# A nanobody against a fibronectin type-III domain-containing protein

The target is a fibronectin type-III domain-containing protein from Periophthalmus magnuspinnatus.

Target sequence: MIHNLTVTGVSTSSMNLSWTKPAGHSSFYTVHWTDGHEPMTETVTETFTGITNLTAGVEYNITVTAVAGDHETKGGGESIAQYTSKYNMQ

Starting nanobody, numbered sequentially like the target: DVQLVESGGGLVQPGGSLRLSCAYSGSIYGIRLLDWYRQAPGKERELVAGIIIIRRTGADSTNYADSVKGRFTISRDSAKNTVYLQMNSLKPEDTAVYYCNAKRLVRIDFYNYWGQGTQVTVSS

Predicted structure:
């Protein structure tokens, strides 16, 4: 399992994420996010990433899952929820 | 609807080299992993080497089974839609059928596609 999934930065259209890798060797991670509509998924090899093209002022549910070196064994997903920023009213 | 065709297997002496090729075609948009697996008689299939395609950066990340590190190199030519496995310093223990595999991301699910395999035999 990954640990400490954290949102490290938020804008009106993006979020930065970080986490701690699980015990053992992970080959890559899948990052899944949704605001309740069509979900998105991407692959990354670092323990951090940015997700982009998000809708402002909306809550996203984000799940990160580690995949082992065999490219088949998955850890359980860890999830958080986070709102994007709202537009500035200047 | 991804097709994979391996080639380049054969018989080689210990210490020799072979280069395997895998041409991939069809619905290739969304492929995120291009891997070589092998299966020796009486054994389970194992990952030998893999390419993880990082769409955000355009970079490839590679990984290898411990038993082949330093001897095998995986690479791809995206213009030719071909992945390669350069196998050096071959040992009898490398004797197996080698399979090309692609993992394609469709929406939120990964789908596996397999080639038919190519035999590699390392023997005196």
């Amino acid at each position: 399992m990954i640990h400490n999934l954290t949102v490290t930065g938020v804008s009106t259209s993006s979020m930065n994420l970080s986490w701690t890798k699980p015990a053992g060797h992970s080959s890559f991670y899948t990052v899944h996010w949704t605001d309740g509509h069509e979900p998105m998924t991407e692959t990354v090899t670092e323990t951090f990433t940015g997700i982009t093209n998000l809708t402002a002022g909306v809550e996203y549910n984000i799940t990160v899952t580690a995949v082992a070196g065999d490219h088949e064994t998955k850890g359980g997903g860890e999830s958080i929820a986070q709102y994007t920023s709202k537009y500035n009213m200047q | 609807d991804v097709q994979l065709v391996e080639s380049g297997g054969g018989l080689v002496q210990p210490g020799g080299s072979l280069r395997l090729s895998c041409a991939y075609s069809g619905s290739i948009y969304g492929i995120r992993l291009l891997d070589w697996y092998r299966q020796a008689p009486g054994k389970e299939r194992e990952l030998v080497a893999g390419i993880i395609i990082i769409r955000r950066t355009g970079a490839d990340s590679t990984n290898y089974a411990d038993s082949v590190k330093g001897r095998f190199t995986i690479s791809r030519d995206s213009a030719k839609n071909t992945v390669y496995l350069q196998m050096n310093s071959l040992k009898p223990e490398d004797t197996a059928v080698y399979y090309c595999n692609a993992k394609r991301l469709v929406r939120i699910d990964f789908y596996n596609y397999w080639g038919q395999g190519t035999q590699v035999t390392v023997s005196s």

All structures and binding effects here are computed predictions, not experimental measurements.

## Around target His71 and Pro39

The first mutant changes the binder's Leu33 to Pro in CDR1, where leucine packs against target Phe28 and His71. The mutation is predicted to weaken the interaction greatly, and no reliable binding pose emerges. Proline lacks a backbone NH and restricts the chain, so it may distort the loop.

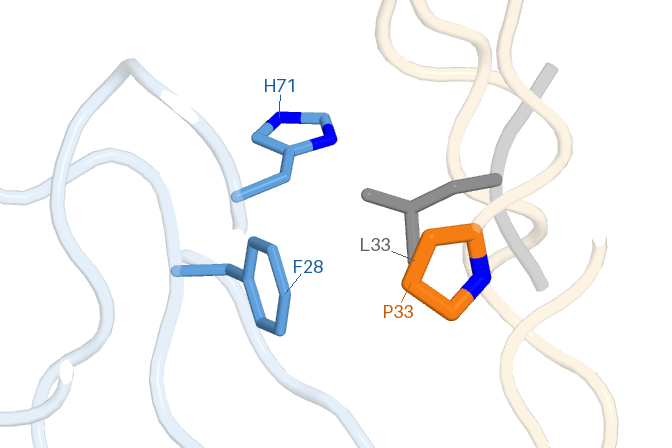
Leu33 to Pro beside target Phe28 and His71, with the old side chain gray, the new one orange and target residues blue. Each close-up shows one of several predicted models, with close polar atoms joined by dashes; only those that persist from model to model count as bonds in the text.

The next mutant pairs Ile52 to Ser in CDR2 with Ile108 to His in CDR3. Ile52 rests on target Phe28, Thr45 and His71, and Ile108 on target His32 and Pro39. Against the parent, the best design so far, the computed outcome is strongly negative. The pose is uncertain, and lost hydrophobic packing at either site could be responsible.

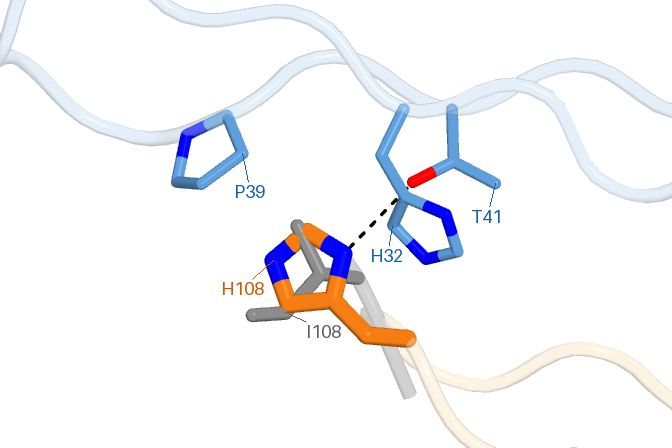
Ile108 to His beside target His32, Pro39 and Thr41.

Asp35 to Ser in CDR1 comes with Arg55 to Asn in CDR2. The aspartate hydrogen-bonds to and packs against target His71, while the arginine grazes target Glu42. The predicted consequence is much weaker binding, with no dependable pose. Both mutations remove a charge, and this mutant cannot separate their effects.

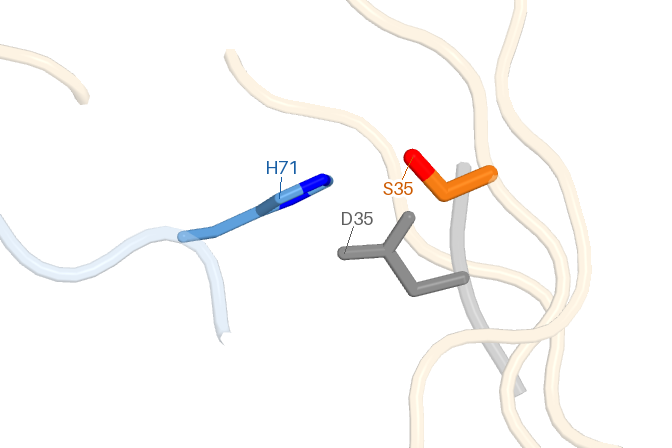
Asp35 to Ser beside target His71.

Arg56 to Pro alters a CDR2 residue that brushes target Thr49 and Gly50, and Lys103 to Arg a CDR3 residue lying against target His71. Together they render the binder far less potent in prediction. The model finds no convincing complex, perhaps because proline strains CDR2 or arginine's broader tip fits poorly.

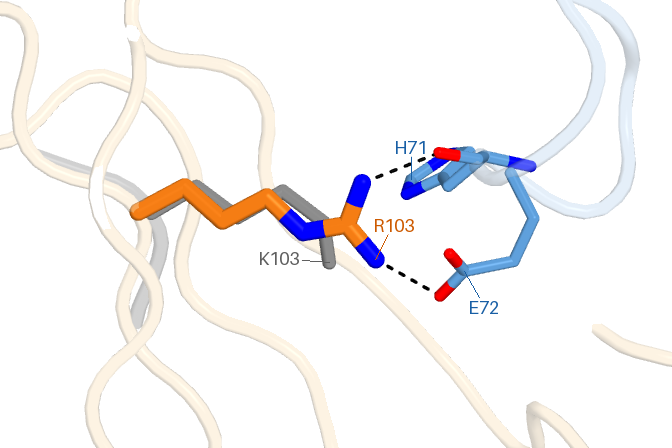
Lys103 to Arg beside target His71 and Glu72.

Ile108 to Val shortens the side chain on target His32 and Pro39. This variant is expected to engage the target about as strongly as the parent, which is retained. Valine keeps both contacts and adds target Thr41, suggesting that isoleucine's extra carbon is dispensable.

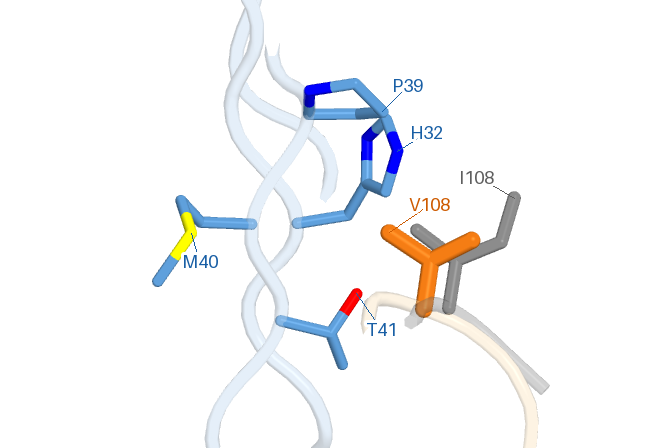
Ile108 to Val beside target His32, Pro39, Met40 and Thr41.

Asp35 to Ser, now alone, replaces the carboxylate bonded to target His71. The binder is predicted to underperform the parent badly and has no settled pose. A short, neutral hydroxyl probably cannot replace aspartate as the histidine's partner. This mutation could by itself explain the earlier result with Arg55 to Asn.

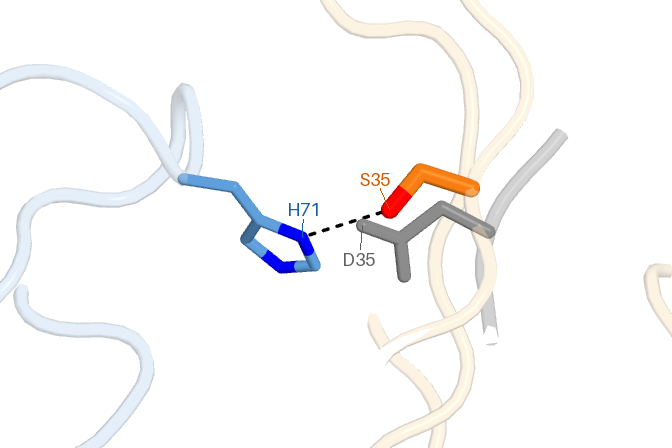
Asp35 to Ser, as a single mutation, beside target His71.

Asp35 to Thr offers target His71 a branched side chain in place of the aspartate. This is predicted to weaken the interaction severely, again leaving the pose unresolved. Added bulk does not rescue the hydroxyl, so the carboxylate itself appears to matter.

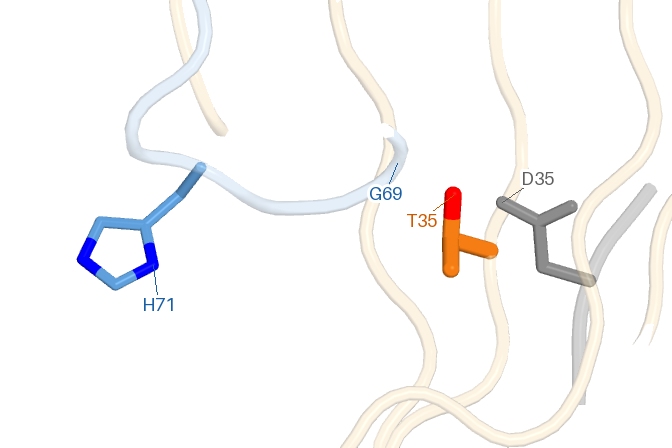
Asp35 to Thr beside target Gly69 and His71.

Asp35 to Glu, Arg56 to Tyr and Ile108 to Leu together alter the contacts with target His71, Thr49 and Gly50, and His32 and Pro39, respectively. The computed outcome is far below the parent's, without a credible pose. Glutamate keeps the charge but may overreach, although the accompanying mutations prevent a verdict on it.

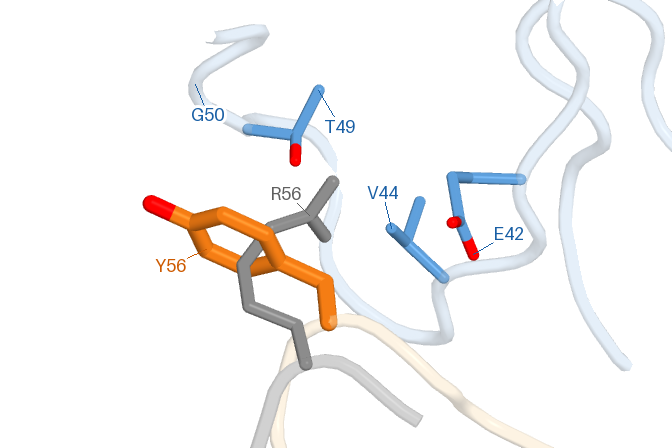
Arg56 to Tyr beside target Glu42, Val44, Thr49 and Gly50.

## Around target Glu38 and Glu42

Arg32 to Lys changes a CDR1 residue that forms a salt bridge with target Glu42 and packs on target Thr43. The predicted consequence is weaker binding, and the placement becomes uncertain. Charge alone seems insufficient, as lysine lacks arginine's reach and its flat, multiply hydrogen-bonding tip.

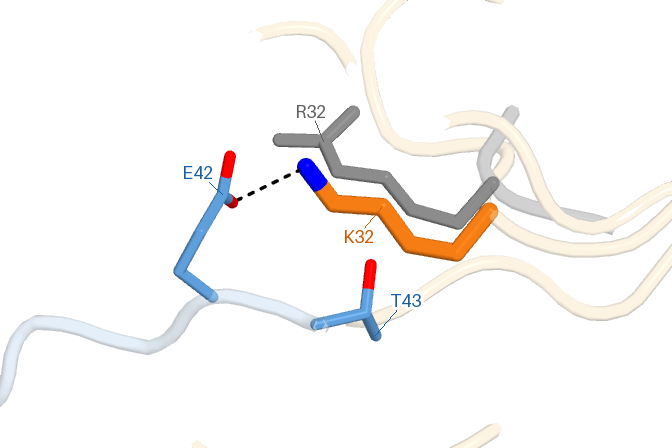
Arg32 to Lys beside target Glu42 and Thr43.

Arg107 to Gly removes a CDR3 side chain that forms a salt bridge with Glu38, in a target loop. The mutation renders the binder more potent in prediction, and this mutant becomes the parent. The glycine backbone hydrogen-bonds to target Thr41. Elsewhere, binder Arg55 gains a salt bridge with target Glu42 and Ile54 reaches target Thr43, while some packing by Ile52, Ile108 and Phe110 is lost. Glycine's small size and flexibility may allow a better seating that outweighs the lost ion pair.

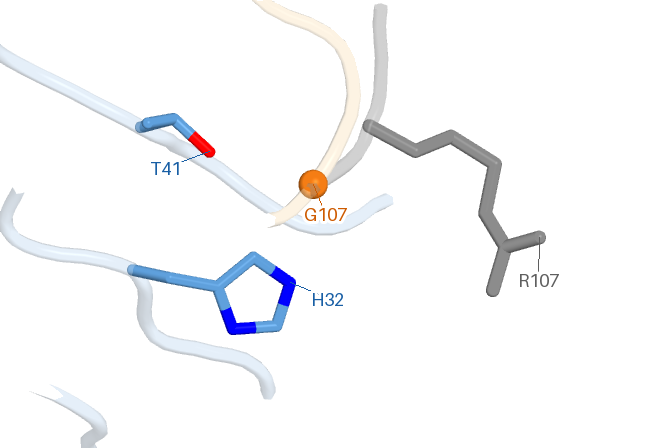
Arg107 to Gly beside target His32 and Thr41, with the old binder laid onto the new pose.

Arg56 to Tyr, alone this time, replaces a residue in glancing contact with target Thr49 and Gly50. The variant is expected to engage the target less strongly than the parent. Tyrosine finds no lasting partner, binder Ile54 leaves target Thr43 and Val44, and binder Asp109 loses its salt bridge to target Lys74. Arginine's slight contacts hardly explain this, though its charge may suit the acidic target.

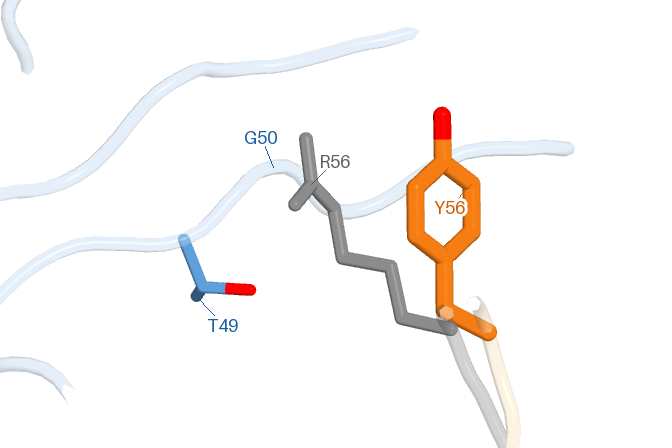
Arg56 to Tyr beside target Thr49 and Gly50.

Arg32 to Tyr, Arg56 to Ser and Asp109 to Glu come next. Arg32 pairs with target Glu42 and touches Thr43, Arg56 skims target Thr49 and Gly50, and Asp109 in CDR3 pairs with target Lys74. The binder is predicted to fall far short of the parent, with no trustworthy pose. Losing positive charge is a plausible cause, but no mutation is isolated.

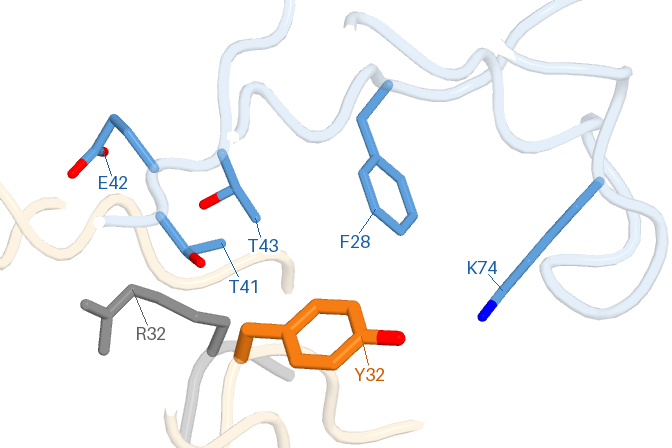
Arg32 to Tyr beside target Phe28, Thr41, Glu42, Thr43 and Lys74.

Arg55 to Asn replaces a residue that now packs on target Glu42 and forms a salt bridge with it. The mutation is predicted to weaken the interaction. Asparagine scarcely reaches the glutamate, binder Arg32 loses its own bridge to it, and Ile54 slips off target Thr43 and Val44. The long cationic side chain probably steadies this whole edge.

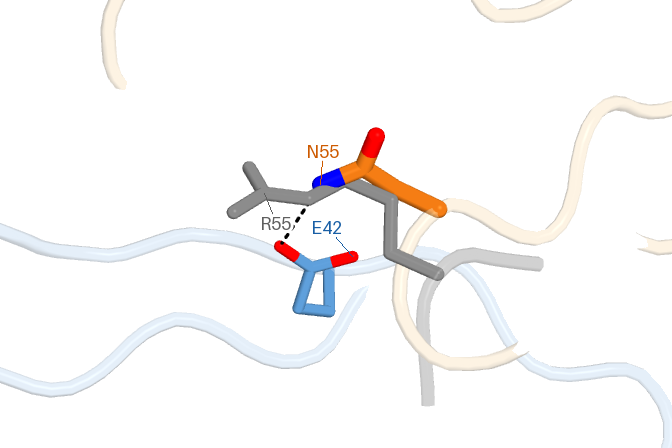
Arg55 to Asn beside target Glu42.

## The face around target Phe28

Leu33 to Ile moves the branch point of the side chain resting on target Phe28 and His71. Relative to the parent, the computed outcome is negative. Isoleucine keeps only Phe28. Binder Arg32 also loses its bridge to target Glu42, Ile54 its packing on target Thr43, and Ile108 a backbone bond to target Lys74. Branching nearer the backbone may fit this particular arrangement less well.

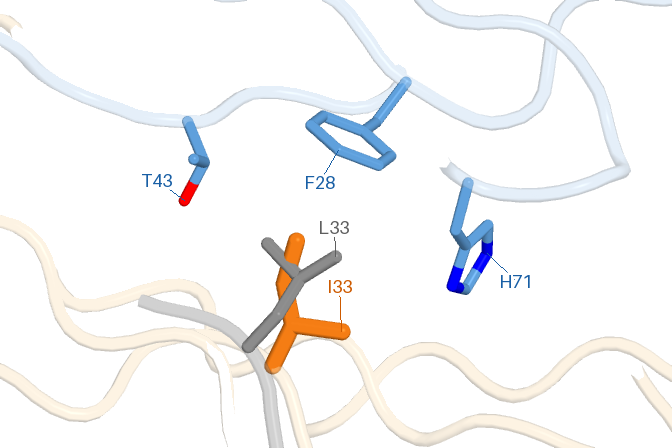
Leu33 to Ile beside target Phe28, Thr43 and His71.

Leu105 to Trp and Phe110 to Trp enlarge two CDR3 residues. Leu105 lies on target Thr30 and Thr41, and Phe110 on target Phe28 and Thr30. The predicted consequence is stronger binding, and both are carried forward. Trp105 covers target Phe28, Thr30 and Thr41, while Trp110 moves to target Val67, Glu72 and Lys74. Binder Lys103 gains a salt bridge with target Glu72 and a bond to the His71 backbone, though Tyr37, Ile52 and Asn63 lose contacts. The broad rings probably cover the target's strands more fully, but neither earns the credit alone.

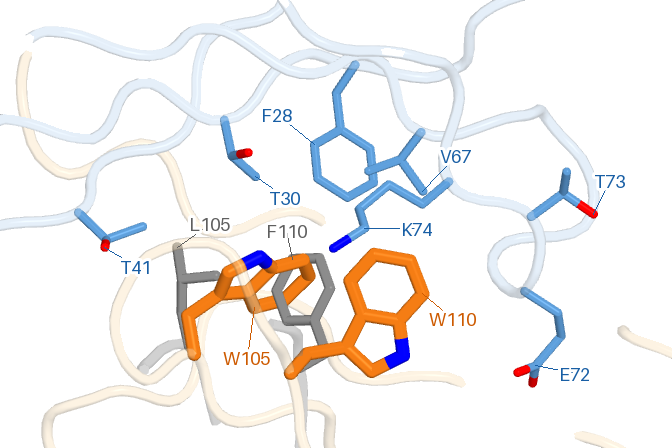
Leu105 to Trp and Phe110 to Trp beside target Phe28, Thr30, Thr41, Val67, Glu72 and Lys74.

Ile52 to Leu is combined with Lys103 to Tyr. Ile52 packs on target Phe28, while Lys103 bonds to the backbone of target His71 and lies against Glu72 in a salt bridge. The pair renders the binder much less potent in prediction. Leucine keeps Phe28 and adds target Thr43, and tyrosine retains only the backbone bond. Binder Arg55 also leaves target Glu42. The lost ion pairs may explain the decline, though either mutation could contribute.

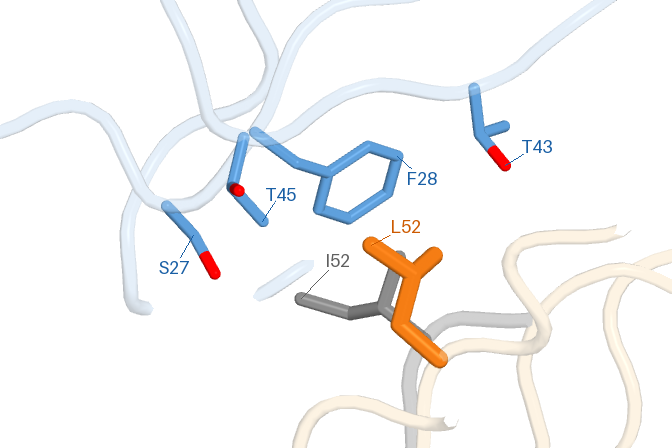
Ile52 to Leu beside target Ser27, Phe28, Thr43 and Thr45.

Tyr29 to Ser in CDR1 joins Leu33 to Ile and Ile108 to Phe. Tyr29 grazes target Met40, Leu33 rests on target Phe28 and His71, and Ile108 packs on target His32 and Thr63 with a backbone bond to Lys74. This variant is expected to engage the target more strongly and becomes the parent.

Ser29 makes no persistent contact, Ile33 keeps Phe28, and Phe108 lies on target His32 and Pro39, rings that may suit an aromatic partner. Binder Tyr37, Ile52 and Asn63 regain contacts with target Asp70, Thr45 and Ser27, respectively, while Ile54, Lys103 and Asp109 lose some. Since Ile33 alone was unfavorable in an earlier parent, it is either tolerated in this setting or outweighed by its companions.

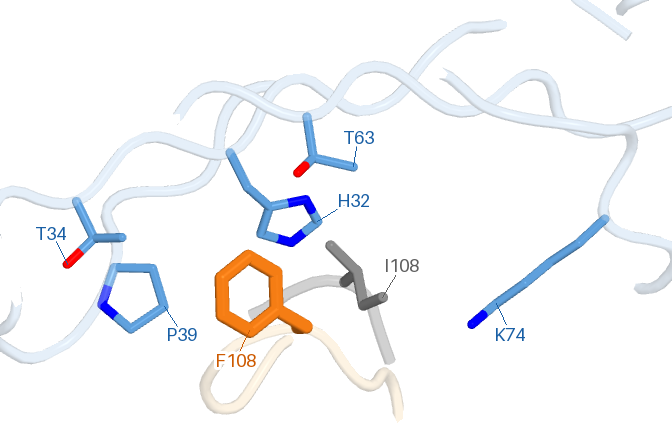
Ile108 to Phe beside target His32, Thr34, Pro39, Thr63 and Lys74.

Arg56 to His, Lys103 to Thr and Gly107 to Tyr are made together. Arg56 now pairs with target Glu46 and hydrogen-bonds to Thr49, Lys103 packs on target His71 and pairs with Glu72, and the Gly107 backbone bonds to target His32 and Glu38. The binder is predicted to underperform the parent by a wide margin, with no clear pose. Lost salt bridges or crowding at position 107 could each be the cause.

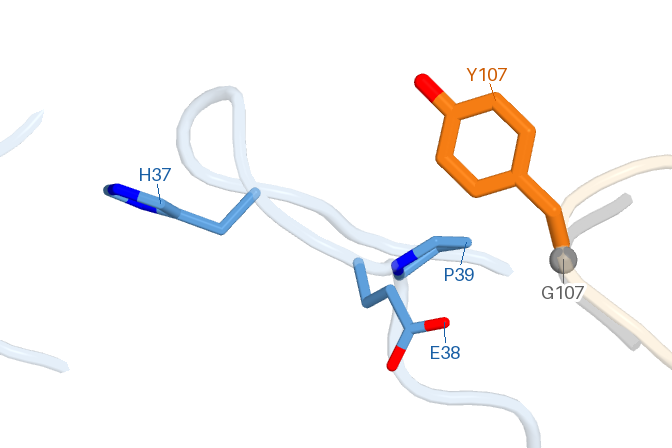
Gly107 to Tyr beside target His37, Glu38 and Pro39.

## What the target wants

The best design carries Tyr29 to Ser, Leu33 to Ile, Leu105 to Trp, Arg107 to Gly, Ile108 to Phe and Phe110 to Trp. It is predicted to bind far better than the starting nanobody, through a confidently modelled interface.

Final sequence: DVQLVESGGGLVQPGGSLRLSCAYSGSISGIRILDWYRQAPGKERELVAGIIIIRRTGADSTNYADSVKGRFTISRDSAKNTVYLQMNSLKPEDTAVYYCNAKRWVGFDWYNYWGQGTQVTVSS

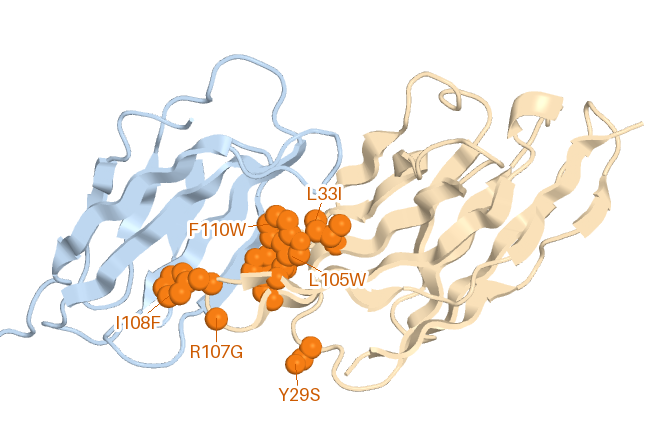
The final complex, with the target pale blue, the binder pale orange and side chains that differ from the start as orange spheres.

The predictions favor aspartate at binder position 35 to meet target His71, with framework Tyr37, Leu47 and Asn63 holding the same loop. They favor long cations facing the target's glutamates: Arg32 and Arg55 at Glu42, Arg56 at Glu46 and, on less direct evidence, Lys103 at Glu72.

On the target's strands they favor aliphatic residues at binder positions 33, 52 and 54, against target Phe28, Val44 and Thr45. In CDR3 they favor glycine at 107, whose backbone bonds to the target, amid aromatics at 105, 108 and 110, although those rings are supported only in combination.

They argue against proline at 33, small hydroxyl residues at 35, lysine at 32, and neutral replacements such as Asn55 or Tyr56.